# Redesigning a minibinder for a pentapeptide repeat protein

The target is a pentapeptide repeat-containing protein from Actinomycetota.

Target sequence: MSPFAVLAEADFEGAILKGVDLHGVVLNKANLKNSMLADSDLSGATLTGADLSGADLSDADLSDADLFNANLEGANLKGANLRGAYLRGVNLRGALMTDSDMTSANLTGADIYGAILTNAVMPDGKIHG

Starting binder: KVTKKVRVTAPPEEDDGSVRVTLETVTVGGDTWLLIVQRLRDEDTGEPIFRYNLLPVSKDKEKRRRLRRRRRIRITGEENDDGTVDVDIEID

All structures and binding effects here are predicted by computer, not measured.

## R20Q/Q38Y/V57N

The starting binder is our first baseline. Its Arg20 forms a salt bridge with target Asp11, Gln38 rests on target Leu7, and Val57 grazes target Lys18 through Val20. What happens to binding with R20Q/Q38Y/V57N?

Prediction: It likely drops sharply.

No reliable binding pose emerges. The lost charge or the bulky tyrosine could be responsible, and the baseline stays.

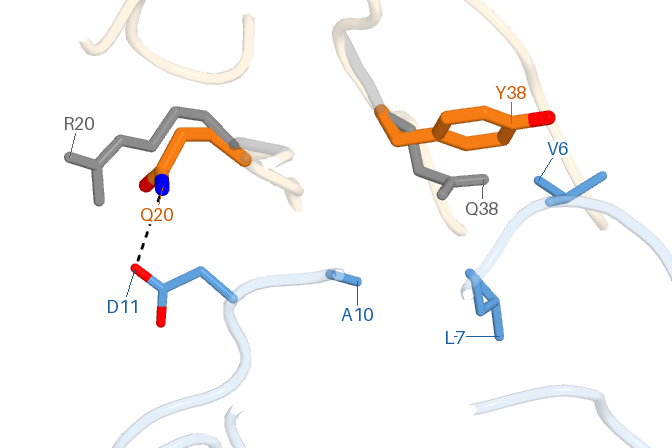
Q38Y and R20Q near target Leu7 and Asp11, with old side chains gray, new ones orange and target residues blue. Here and below, any dashes link polar atoms that lie close in one sampled model; the discussion ignores those that don't recur across predictions.

## Q38S/N53H/K61P

Binder Gln38 and Asn53 touch target Leu7 and Ala5, while Lys61 pairs with target Asp61. Does Q38S/N53H/K61P leave binding better or worse than the baseline?

Prediction: Worse.

The complex becomes uncertain. Serine may be too short to reach Leu7, and proline both removes a charge and may distort the binder's helix.

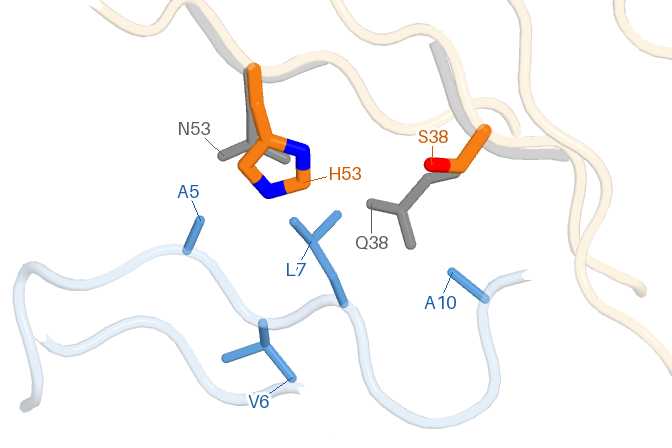
N53H and Q38S near target Ala5 and Leu7.

## L34T/L55V/R65Y

Leu34 and Leu55, on neighboring binder strands, both press against target Val20. Binder Arg65 makes a salt bridge to target Asp41 and a hydrogen bond to Ser43. Is binding worse or better with L34T/L55V/R65Y?

Prediction: Much worse.

The binder has no dependable placement. Shortening both leucines plausibly leaves Val20 poorly covered, though the arginine's charge disappears too.

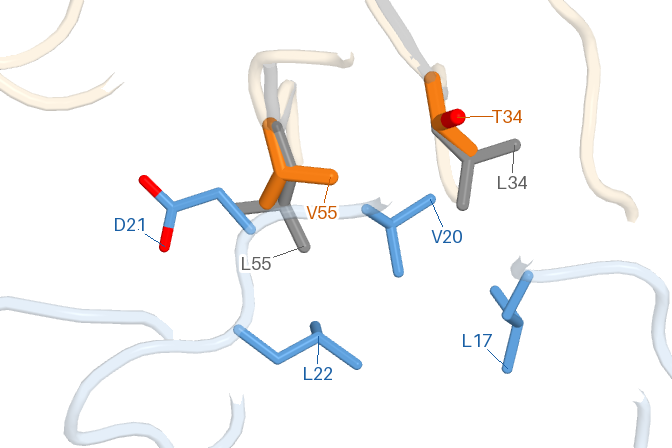
L55V and L34T around target Val20 and Leu22.

## V21W/L34F/V57L

Binder Val21 lies against target Phe12, Leu34 meets target Val20, and Val57 only skims the surface. Can V21W/L34F/V57L out-bind the baseline?

Prediction: No, it falls far short.

No convincing complex forms. All three side chains remain hydrophobic but grow, so crowding is a reasonable guess.

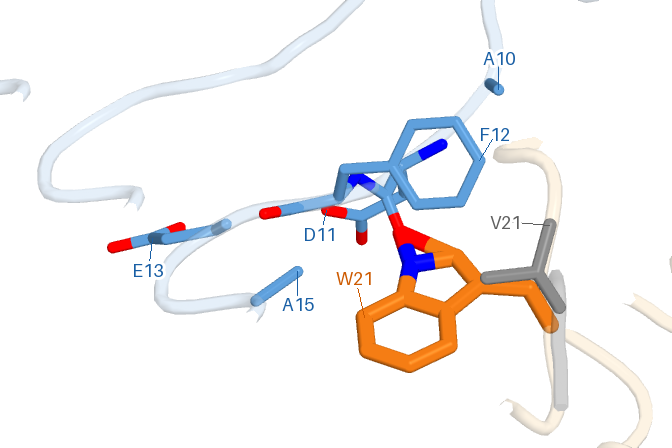
V21W beside target Phe12.

## L23I/R65E/R71Y

Binder Leu23 contacts target Phe12, Arg65 engages target Asp41 and Ser43, and Arg71 brushes target Ser2. Does L23I/R65E/R71Y make the binder less effective?

Prediction: Yes, less effective.

The pose is unresolved. Glutamate could be repelled by Asp41, but its effect cannot be separated from the other two substitutions.

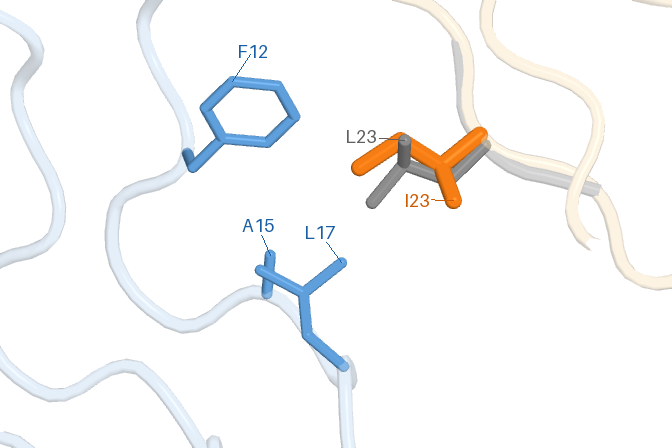
L23I near target Phe12, Ala15 and Leu17.

## L34P/K61R/R65M

Binder Leu34 covers target Val20, while Lys61 and Arg65 pair with target Asp61 and Asp41. Does L34P/K61R/R65M loosen the binder's hold?

Prediction: Yes, considerably.

No trustworthy pose appears. Proline lacks the backbone NH used in strand pairing and may disrupt the binder's sheet, while methionine cannot form a salt bridge.

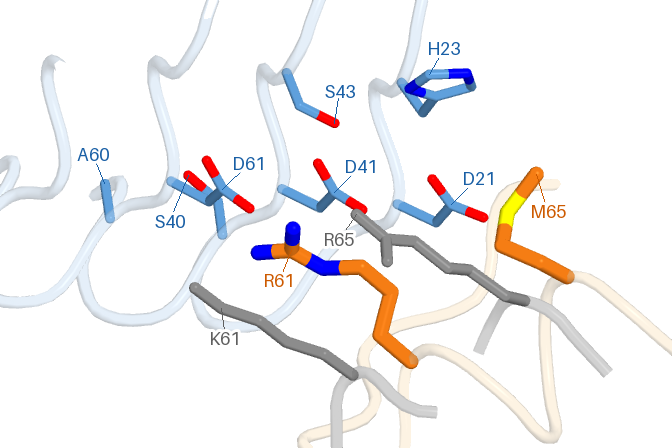
K61R and R65M near target Asp61 and Asp41, with the variant overlaid on the baseline's pose.

## Y52L/N53V

Tyr52 has no consistent target contact, and its neighbor on the binder strand, Asn53, touches target Ala5. What happens to binding with Y52L/N53V?

Prediction: It likely goes down.

The docking is uncertain, and the contacts offer little explanation. Tyr52 might support the binder's own fold.

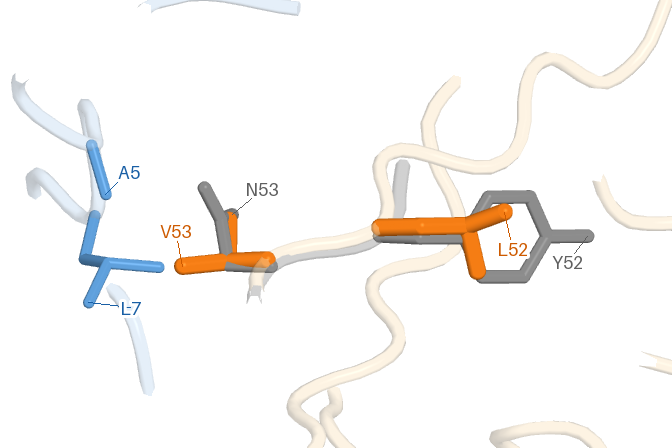
N53V and Y52L near target Ala5 and Leu7.

## L23A/R71A

Binder Leu23 leans on target Phe12, whereas Arg71 hardly reaches target Ser2. Does L23A/R71A leave binding better or worse?

Prediction: Worse.

The binder finds no clear position. Alanine probably leaves a gap beside Phe12, although both losing variants at position 23 also replace Arg71.

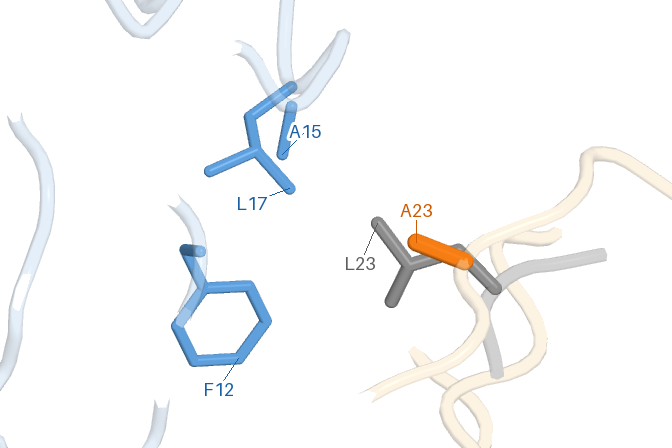
L23A near target Phe12, Ala15 and Leu17.

## L55F/V57L/T76E

Binder Leu55 sits on target Val20, Val57 lightly touches the same loop, and Thr76 makes no lasting target contact. Is binding worse or better with L55F/V57L/T76E?

Prediction: Worse.

Without a credible pose, the cause stays open. It could be either enlarged side chain or the added negative charge.

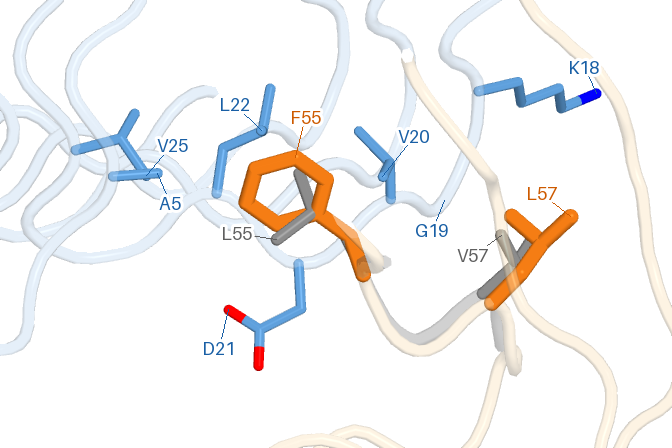
L55F and V57L near target Ala5, Val20 and Leu22.

## V21Y/S58N/R64H

Binder Val21 touches target Phe12, and Ser58 makes a backbone hydrogen bond with target Gly19. Binder Arg64 lies against target Gly19 and Asp21 and bonds to the Asp39 backbone. Can V21Y/S58N/R64H out-bind the baseline?

Prediction: No, it falls short.

The arrangement is again unclear. Tyrosine, like tryptophan earlier, may be too large at position 21, and histidine lacks arginine's reach.

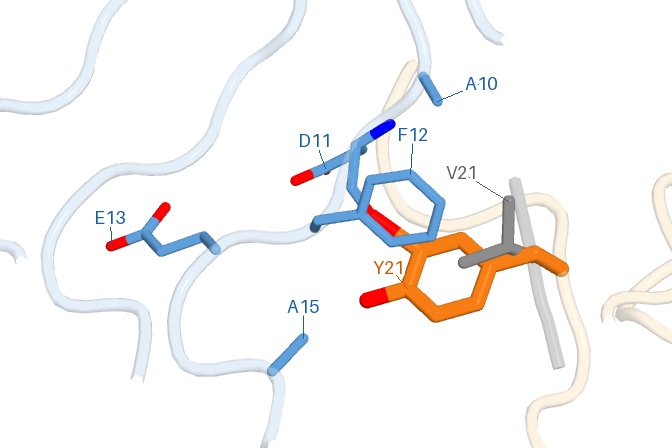
V21Y beside target Phe12.

## Q38F/V57D

Binder Gln38 contacts target Leu7, and Val57 sits loosely by target Lys18 through Val20. Does Q38F/V57D make the binder less effective?

Prediction: Yes, far less effective.

No well-defined complex results. A ring at position 38 again accompanies a large loss, suggesting limited room, though aspartate near hydrophobic Val20 could also hurt.

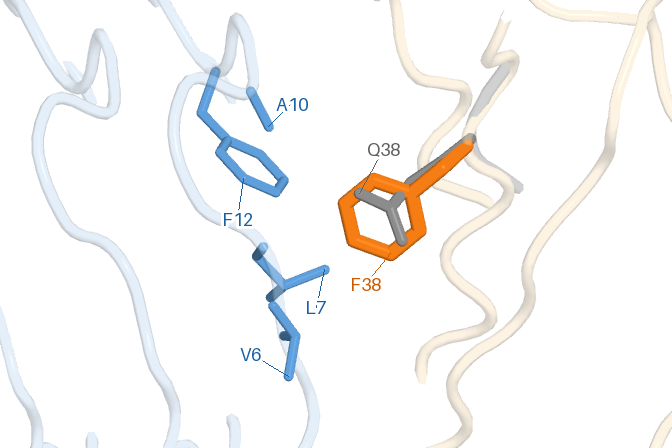
Q38F near target Val6 and Leu7, with the variant superimposed on the baseline's pose.

## V19I/K61R/R68Q

Binder Val19 touches target Glu9 and Ala10 and bonds backbone to backbone with Asp11. Binder Lys61 pairs with target Asp61, while Arg68 pairs with target Asp21 and bonds to the His23 backbone. Does V19I/K61R/R68Q loosen the hold?

Prediction: Yes, the hold weakens.

The pose is unreliable. Losing the Asp21 salt bridge is a plausible cause, since the other substitutions are conservative.

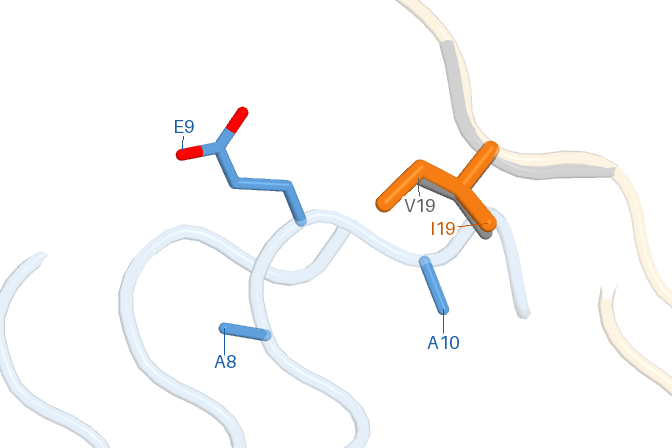
V19I near target Ala8, Glu9 and Ala10.

## S18F/R20Q/V57N

Binder Ser18 has no regular target contact, Arg20 pairs with target Asp11, and Val57 grazes the target's Val20 loop. What happens to binding with S18F/R20Q/V57N?

Prediction: It likely rises sharply.

This becomes the baseline. Phe18 lies across target Glu9, Asp11 and Asn31, and Asn57 settles against Val20, while Gln20 gives up the salt bridge. Binder Val19 trades its contact with target Ala10 for a backbone hydrogen bond to Glu9, and Lys59 meets target Asp39. The added packing may outweigh the lost charge pair and a new approach of binder Asp16 to like-charged Asp11.

R20Q and V57N also appeared in the first variant, which casts suspicion on Q38Y there.

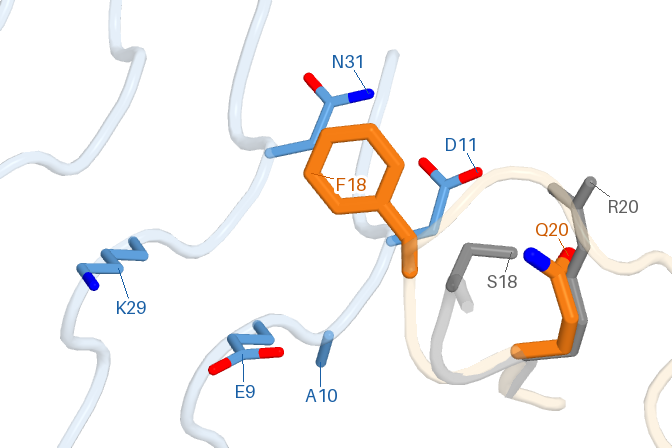
S18F and R20Q near target Glu9, Asp11 and Asn31.

## Q38Y/L55F

In this baseline, Gln38 touches target Leu7 and hydrogen-bonds to the Val6 backbone, while Leu55 rests on target Val20. Does Q38Y/L55F leave binding better or worse?

Prediction: Much worse.

The complex loses its clear pose, so the baseline stands. Every variant replacing Gln38 has lost, suggesting that its slim shape and amide suit this spot, though none changes it alone.

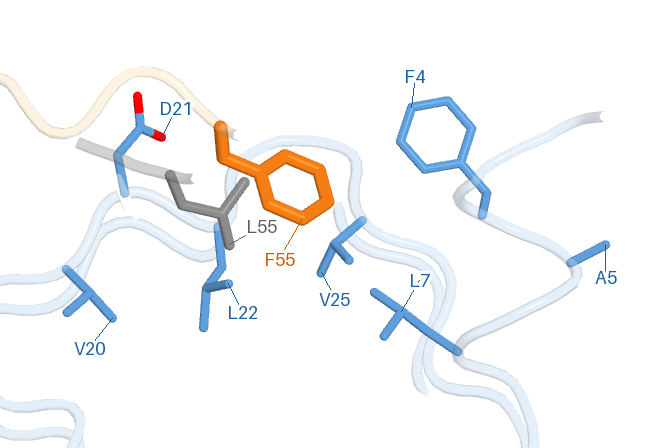
L55F near target Leu7, Val20 and Leu22.

## F18S/Q20K/N57V

Binder Phe18 covers target Glu9, Asp11 and Asn31, Gln20 scarcely touches Asp11, and Asn57 contacts target Val20. Is binding worse or better with F18S/Q20K/N57V?

Prediction: Better.

Lys20 restores the Asp11 salt bridge and binder Val19 regains target Ala10, while Ser18 and Val57 make only glancing contact. This new baseline differs from the start by R20K alone, so the predicted gain needs neither Phe18 nor Asn57. Arginine also paired with Asp11, and the contacts do not explain why lysine does so much better.

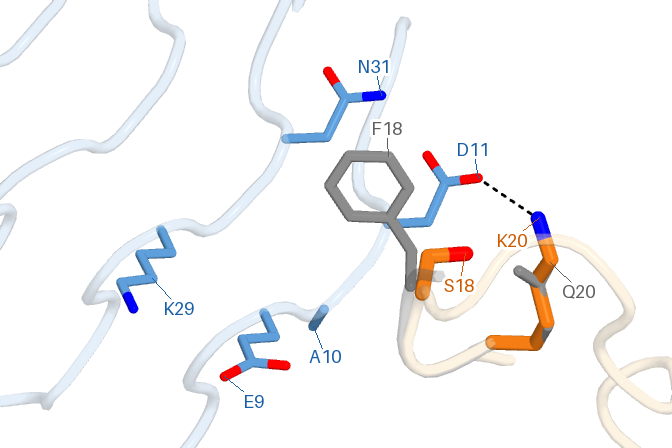
F18S and Q20K near target Glu9, Asp11 and Asn31.

## L55F/R72I

Binder Leu55 rests on target Val20, and Arg72 has no stable target contact. Can L55F/R72I out-bind the baseline?

Prediction: Yes, it can.

Both substitutions carry forward. Phe55 reaches target Ala5, Leu7, Val20, Leu22 and Val25, while Ile72 still makes no steady contact. Binder Leu23 shifts from target Ala15 to Leu17, Arg64 packs against target Gly19, and Asn53 leaves target Ala5.

The ring seems to fill a hydrophobic patch that leucine only partly covers, although R72I may contribute indirectly. The earlier losses with L55F may reflect its companion substitutions or the different baselines.

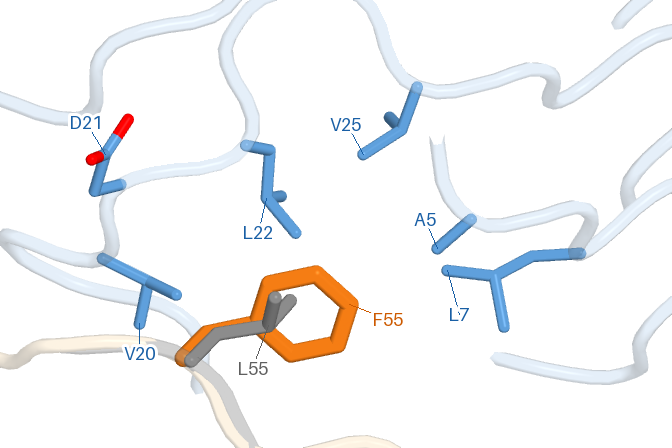
L55F among target Ala5, Leu7, Val20, Leu22 and Val25.

## S18R/I36W/V57H

Binder Ile36 sits against target Leu7 and Phe12. Ser18 brushes target Glu9 and Asp11, and Val57 skims the target's Val20 loop. Does S18R/I36W/V57H make the binder less effective?

Prediction: Yes, far less effective.

No dependable pose remains, and the baseline is kept. Tryptophan may overfill the space by Leu7 and Phe12, but the two loop substitutions could share the blame.

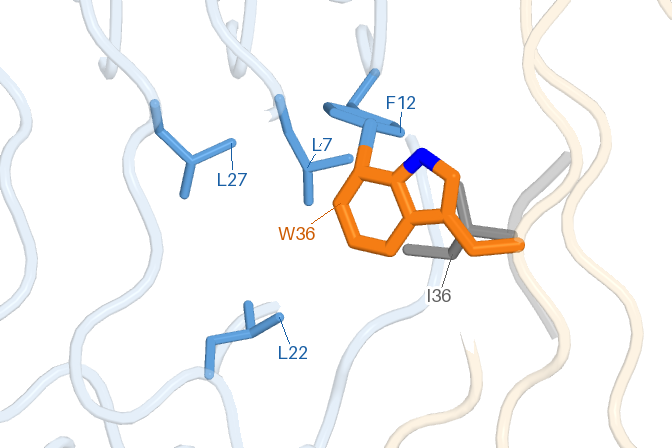
I36W near target Leu7, Phe12, Leu22 and Leu27.

## R51K/R64L

Binder Arg51 just touches target Val6. Arg64 lies against target Gly19 and Asp21 and hydrogen-bonds to the Gly19 and Asp39 backbones. Does R51K/R64L loosen the hold?

Prediction: Yes, the hold weakens.

Lys51 keeps the faint Val6 contact, but Leu64 loses the hydrogen bonds and only grazes Gly19 and Asp21. Binder Asn53 regains target Ala5 and Arg68 bonds to target His23, apparently without compensating. Position 64 probably needs arginine's long, hydrogen-bonding side chain, which also fits the loss with histidine.

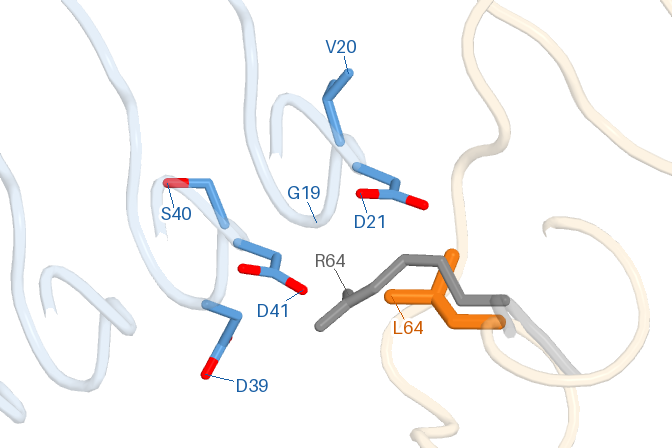
R64L near target Gly19, Asp21 and Asp39.

## What this target wants

The best design comes from the L55F/R72I variant and carries R20K/L55F/R72I relative to the start. It has a confidently modelled interface and is predicted to bind far better than the starting binder.

Final binder: KVTKKVRVTAPPEEDDGSVKVTLETVTVGGDTWLLIVQRLRDEDTGEPIFRYNLFPVSKDKEKRRRLRRRRIIRITGEENDDGTVDVDIEID

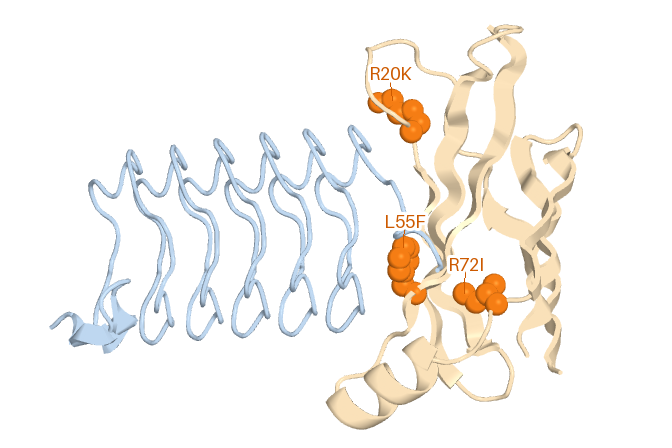
The final complex, with the target pale blue, the binder pale orange and side chains that differ from the start as orange spheres.

The predictions favor a hydrophobic center fitted to the target's loops. Binder Phe55 spans the patch around target Leu7, Val20 and Leu22. Medium-sized aliphatic side chains surround it: binder Val21, Leu23 and Ile36 against target Phe12, and Leu34 against Val20. Binder Gln38 adds packing on target Leu7 and a hydrogen bond to the Val6 backbone.

At the edges, they favor positive charges facing the target's aspartates: binder Lys20 at Asp11, and Arg68 at Asp21 and Asp41. Binder Arg64 bonds to the target's Gly19 and Asp39 backbones. Backbone hydrogen bonds also link binder Val19 to target Glu9 and Asp11, Pro56 to Asp21, and Ser58 to Gly19.

The predictions disfavor aromatic rings at binder positions 21, 34, 36 and 38, shorter side chains at 23, 34 and 55, proline in the contacting strands or helix, and replacement of Arg64 or Arg68. These substitutions were all tried in combinations, so each warning is an inference.